The target is a DUF192 domain-containing protein from an unclassified Pararhizobium.

Target sequence: MTIFSCRAGTSLISHLRPLVLAVFLLGLPNSLWAQQAQSIVPSPVYLSIETKTETERFIVEIADEPTEREVGLMFRVELPQDQGMLFDFEEDRNVTMWMRNTPLSLDMVFIDRSGQVVRVAPNTTPFSTDIISSGQPVRYVLEINAGEADARGIRAGDKVLHPLIEKNTPRN

Starting minibinder: NMTPEEKRKAYYRHLGKHMLREAVKKLAKKHGLEYKLKINKVDVSFIGDLVVIILTFDLEVKPA

All structures and outcomes here were computed, and none was measured in an experiment.

The first mutant carried the binder edits Y12→D and L15→K, and predicted affinity decreased sharply. On the binder's first helix, Y12 had rested against target L28 and W33, and L15 against target F127. No reliable binding mode emerged for the mutant, probably because charged groups suit these hydrophobic surfaces poorly.

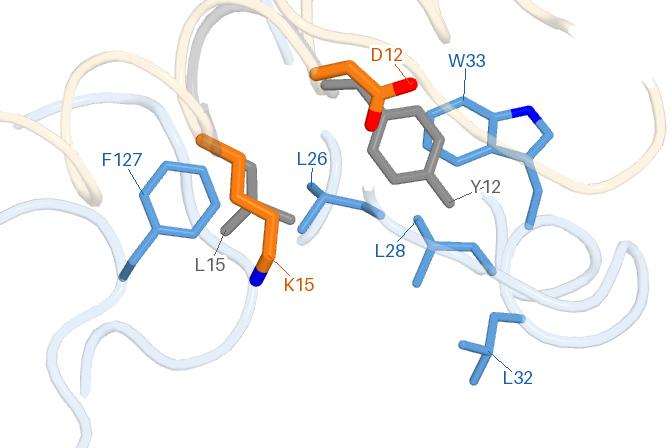
Y12→D and L15→K near target L28, W33 and F127, with old side chains gray, new ones orange and target residues blue. In every panel, a dashed line is a polar contact in that particular model; some don't hold up in repeat predictions, and the text doesn't count them.

With I53→T and L55→D in the binder's second strand, predicted affinity was far lower. The original residues had made backbone hydrogen bonds to target F24 and A22 while touching target L26 and F24, respectively. The model could not place the mutant with confidence. Polar replacements plausibly undermined the nonpolar contacts supporting this strand pairing.

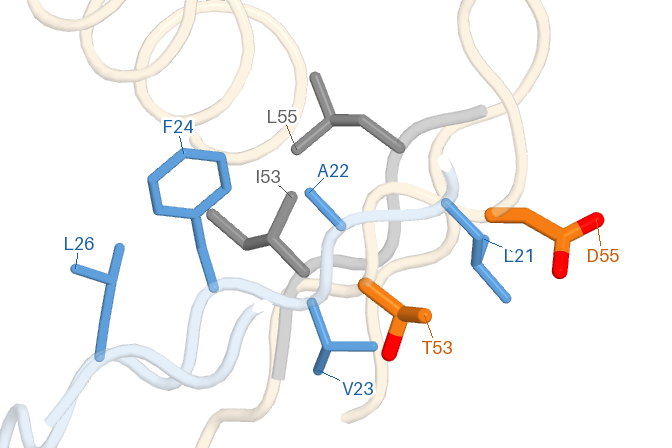
I53→T and L55→D, overlaid on the parent's pose, near target A22, F24 and L26.

L20→I with L50→D was computed to be strongly unfavorable. Helix residue L20 had contacted target F24, and strand residue L50 had lain against target G27. The mutant had no dependable pose. Aspartate was the more drastic substitution, but beta-branched isoleucine also suits a helix less well than leucine, so either could have contributed.

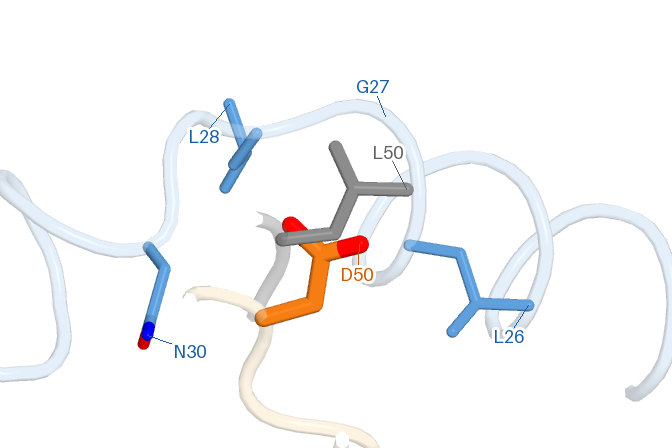
L50→D beside target L26, G27 and L28.

Next came I54→L and F57→M in the second strand, which left predicted affinity about the same. Position 54 traded target V23 for L21. Position 57 stayed against target V20 but lost its backbone bond there and its contact with target A22. These positions apparently tolerated other hydrophobic shapes. The starting design remained the parent sequence.

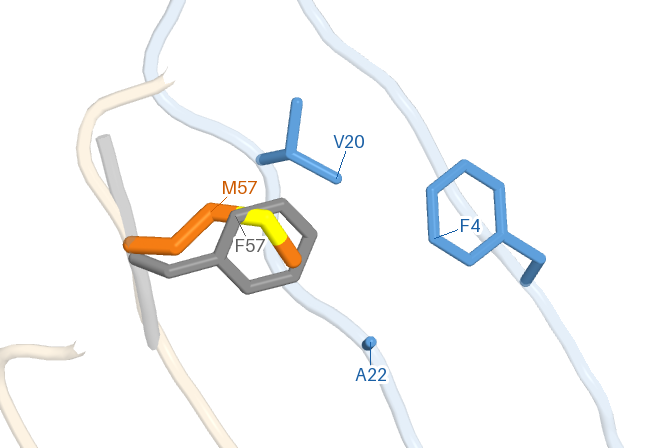
F57→M near target V20 and A22.

A10→K and H14→L were then made in the first helix, and predicted affinity increased. Both positions kept their target partners: V77 for position 10, and P103 and F127 for position 14. Leucine may suit those nonpolar rings better than histidine, and lysine offers valine a longer aliphatic surface than alanine does. Binder D49 also gained a backbone bond to target L28. Neither edit was tested alone, and both entered the parent sequence.

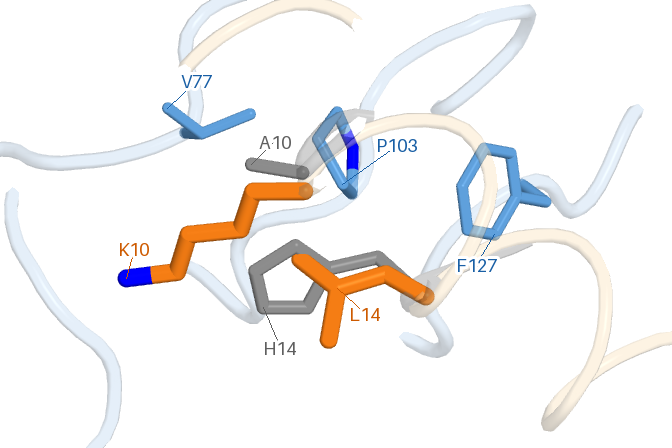
A10→K and H14→L with target V77, P103 and F127.

For K10→L with E60→W, predicted affinity was essentially unchanged. L10 still met target V77. Strand residue E60 had no persistent partner in the parent sequence, whereas W60 reached target P18. The binder shifted, gaining a salt bridge from its K7 to target E78 but losing contacts with target F24 and L26. Gains and losses may have canceled, and neither edit was kept.

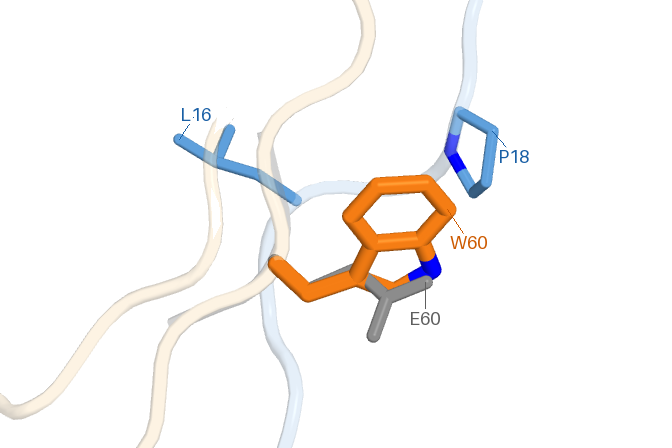
E60→W near target L16 and P18, with the parent overlaid on the new pose.

The pair L14→P and V51→T gave much lower predicted affinity, and the model found no convincing complex. L14 had covered target P103 and F127, while V51 had paired with the backbone of target L26 and touched target L28. Proline probably disrupted the helix, and threonine put a hydroxyl into a nonpolar contact.

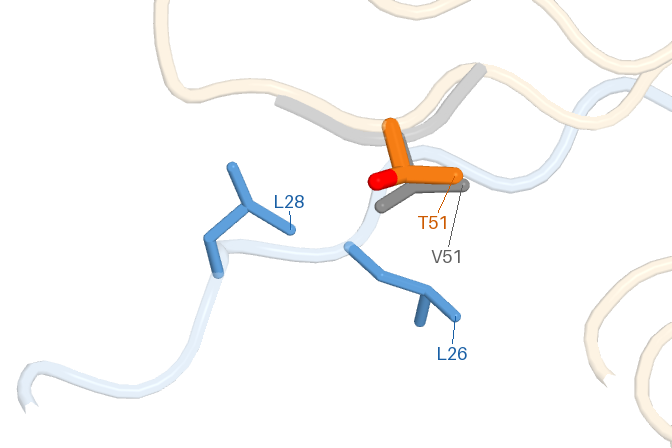
V51→T, overlaid on the parent's pose, beside target L26 and L28.

Predicted affinity increased greatly with D49→F and P63→K. In the loop before the second strand, D49 had made a backbone bond to target L28. F49 bonded to target G27 instead and laid its ring against target P29, a common aromatic–proline arrangement. Near the C terminus, K63 only grazed target L12, where P63 had no regular partner.

The binder shifted, bringing its K7 against target W33 and its E5 within hydrogen-bonding reach of target N30. Later models showed the strand pairing displaced by one residue, with binder V51 opposite target L25. F49 looked the likelier cause, although removing a strand proline could also have helped. This mutant became the parent sequence.

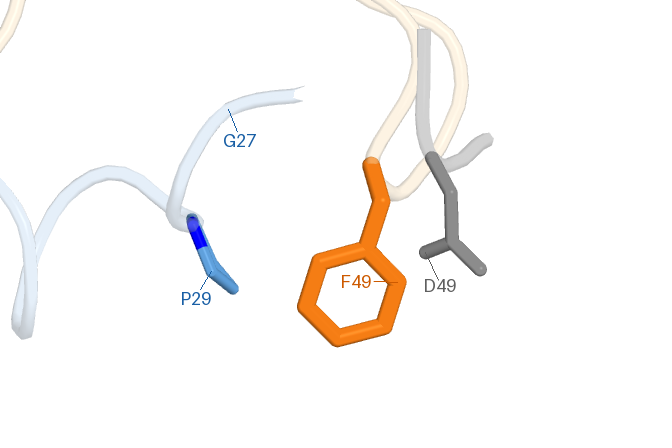
D49→F with target G27 and P29, the parent overlaid on the new pose.

K7→R with E34→K made no appreciable difference to predicted affinity. Arginine lay against target W33 and V77 just as lysine had, and position 34, in the first strand, had no lasting target contact in either form. Binder M2 lost touch with target V77. The edits were not carried forward.

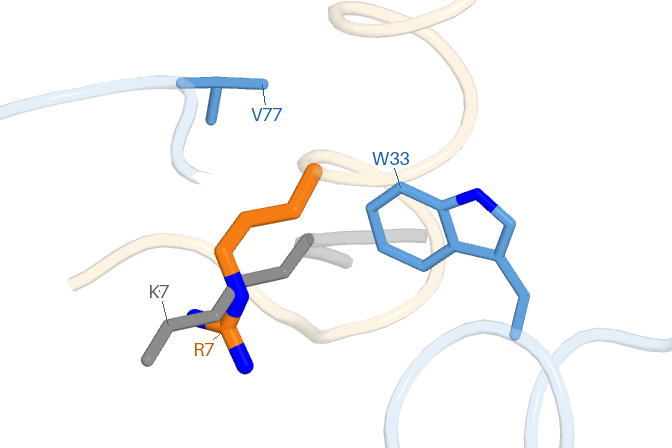
K7→R beside target W33 and V77.

Predicted affinity also held level with M2→R and V61→H. Near the N terminus, R2 exchanged methionine's contact with target V77 for a salt bridge to target E78. At the other end, H61 lost the backbone bond that V61 had made to target S14. An exposed salt bridge often adds little, or the two effects may have offset each other. The parent sequence stayed as it was.

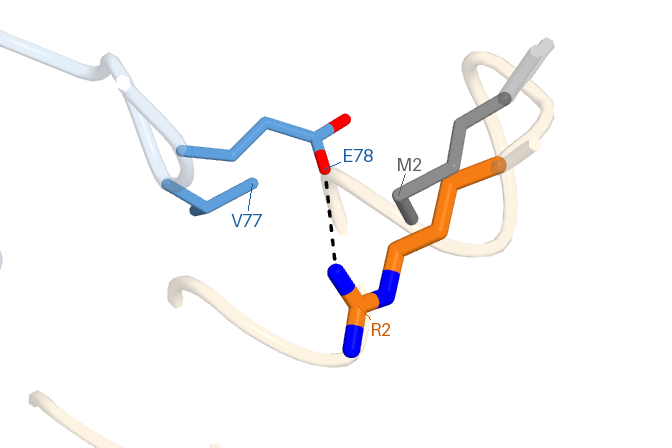
M2→R near target V77 and E78.

When K7→R was combined with A23→L, predicted affinity was higher. R7 again kept target W33 and V77, while binder L23, in the first helix, just brushed target L21 where alanine had made no steady contact. Since K7→R had brought no gain alongside E34→K, the leucine was the more plausible contributor, though so light a contact hardly explains the result. Both edits joined the parent sequence.

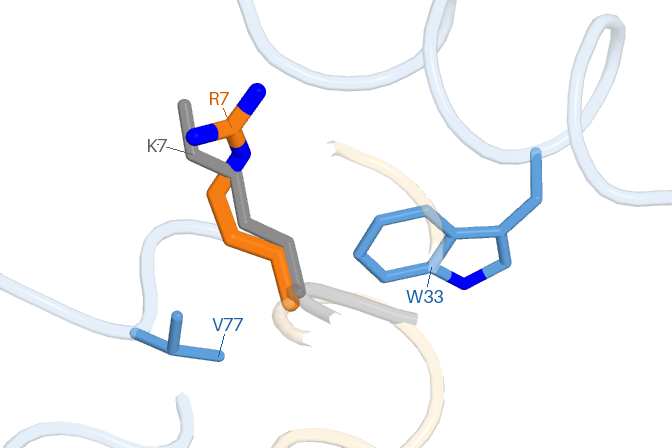
K7→R against target W33 and V77.

Y12→W together with I53→L was computed to be unfavorable. Tyrosine had touched target L25 and W33, whereas tryptophan kept L25 but swapped W33 for G27. Binder L53 retained the backbone bond to target V23 and added a side-chain contact with it, while binder M19 lost that same partner. The larger ring may have fitted poorly beside W33, but the two effects were not separated.

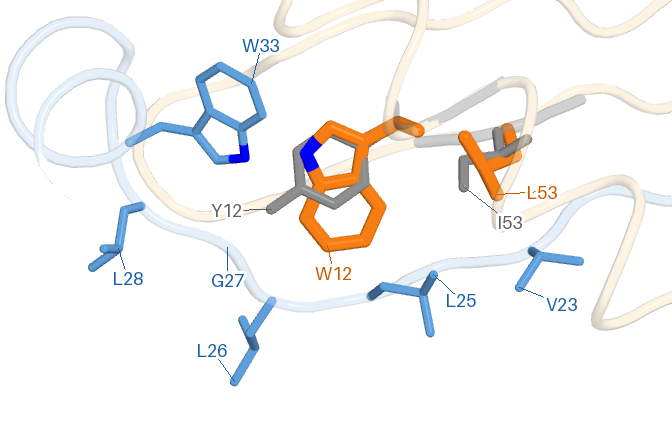
Y12→W and I53→L among target V23, L25, G27 and W33.

A large decrease in predicted affinity followed L15→H and F49→R. H15 of the binder still touched target F127, though with a more polar side chain. R49 gave up target P29, hydrogen-bonded to target N30 and moved its backbone bond from target G27 to L28. The binder shifted, and its R7 and R8 lost contacts with target W33, L28 and N30. The new polar bonds apparently could not replace what the two hydrophobic residues had provided.

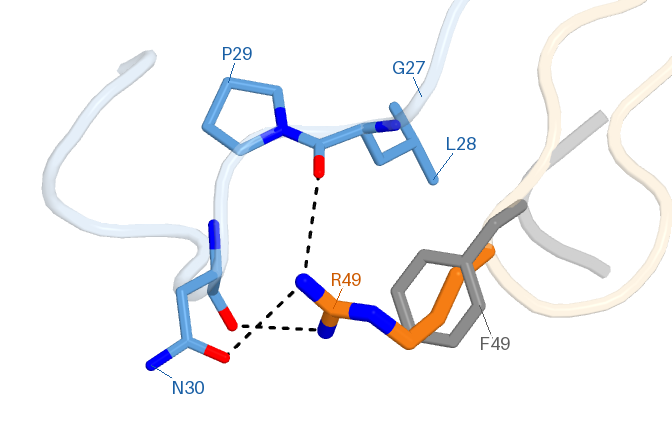
F49→R near target G27, L28, P29 and N30.

Pairing Y12→W with F49→V made predicted affinity much lower. W12 again exchanged target W33 for G27. V49 preserved the backbone bond to target G27 but no longer reached target P29. The drop exceeded that of the earlier W12 mutant, suggesting that position 49 needed more than a small hydrophobic side chain.

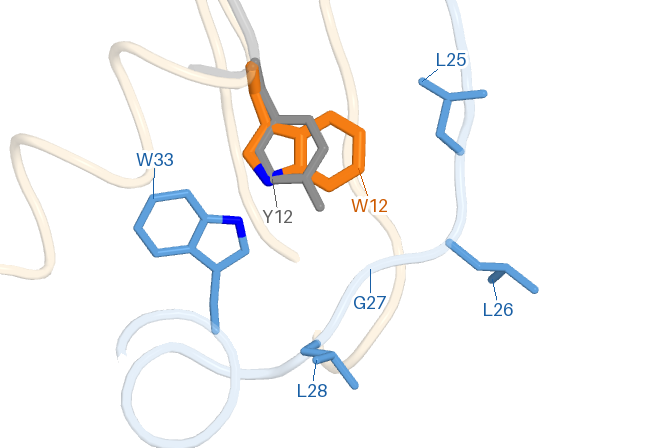
Y12→W near target L25, G27 and W33.

The reversions K10→A and F49→D were computed to be highly unfavorable. A10 still touched target V77 but lacked lysine's hydrogen bond to its backbone. D49 left target P29 and returned to pairing with target L28. As with R49, the pose moved and binder R7 and R8 lost contacts, consistent with phenylalanine helping to hold the newer arrangement.

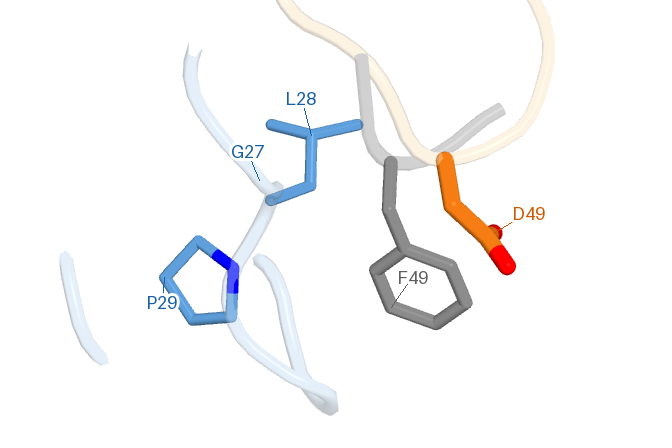
F49→D beside target G27, L28 and P29.

With R8→Q and K10→A, both in the first helix, predicted affinity decreased steeply. R8 had spanned target P29, N30 and W33 and hydrogen-bonded to the backbone of target L28. Glutamine kept most of this and added a bond to N30, but lost P29. A10 again lacked the bond to target V77, and binder R7 and Y11 lost target W33 and V77, respectively. Shortening both side chains probably loosened the helix's fit, though their separate roles remained unresolved.

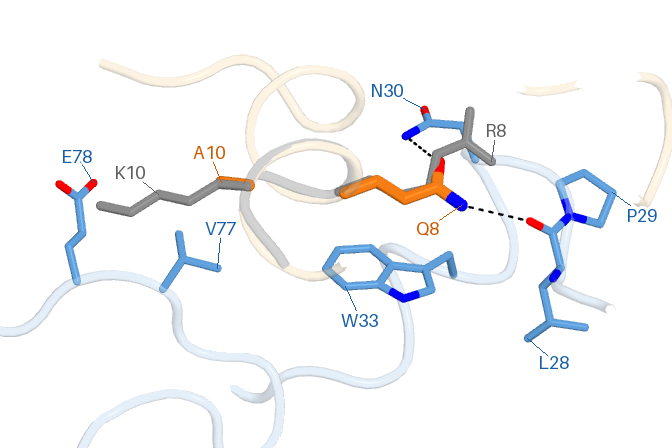
R8→Q and K10→A with target L28, P29, N30, W33 and V77.

The best design overall carried K7→R, A10→K, H14→L, A23→L, D49→F and P63→K. Its interface was modelled with confidence, and its predicted affinity was far higher than that of the starting design.

Final minibinder: NMTPEERRKKYYRLLGKHMLRELVKKLAKKHGLEYKLKINKVDVSFIGFLVVIILTFDLEVKKA

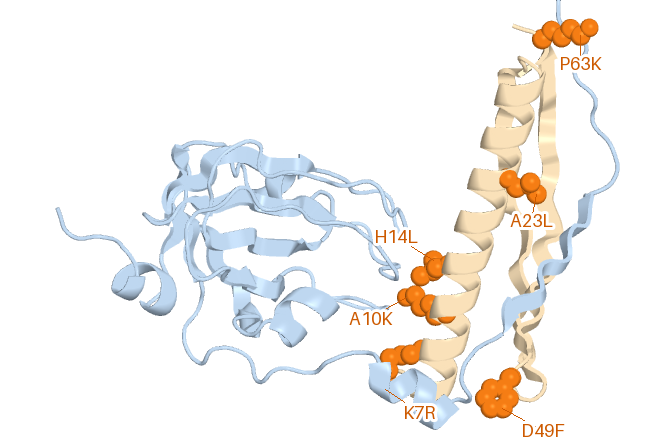
The final complex, with the target pale blue, the binder pale orange and side chains that differ from the start as orange spheres.

For this target, the predictions favor a binder strand that pairs with the target backbone from L19 to G27, with nonpolar side chains at binder positions 50 to 55 and at 57. Conservative hydrophobic swaps were tolerated at 54 and 57. Phenylalanine at binder position 49, against target P29, has the most consistent support, since every mutant that replaced it had much lower predicted affinity, although each carried a second edit.

On the binder helix, they favor Y11 and Y12 against target W33, leucines at 14 and 15 over the target's P103/F127 patch, and H18 bonding to the backbone of target P126. Long basic side chains suit binder positions 7, 8 and 10, around target P29, W33 and V77, though leucine was also tolerated at 10, and leucine at 23 may help. The predictions argue against charged or polar replacements in the hydrophobic contacts, proline within the helix, tryptophan at 12, and shortening 8 and 10 together. Mutants that added salt bridges to target E78 showed no net predicted benefit.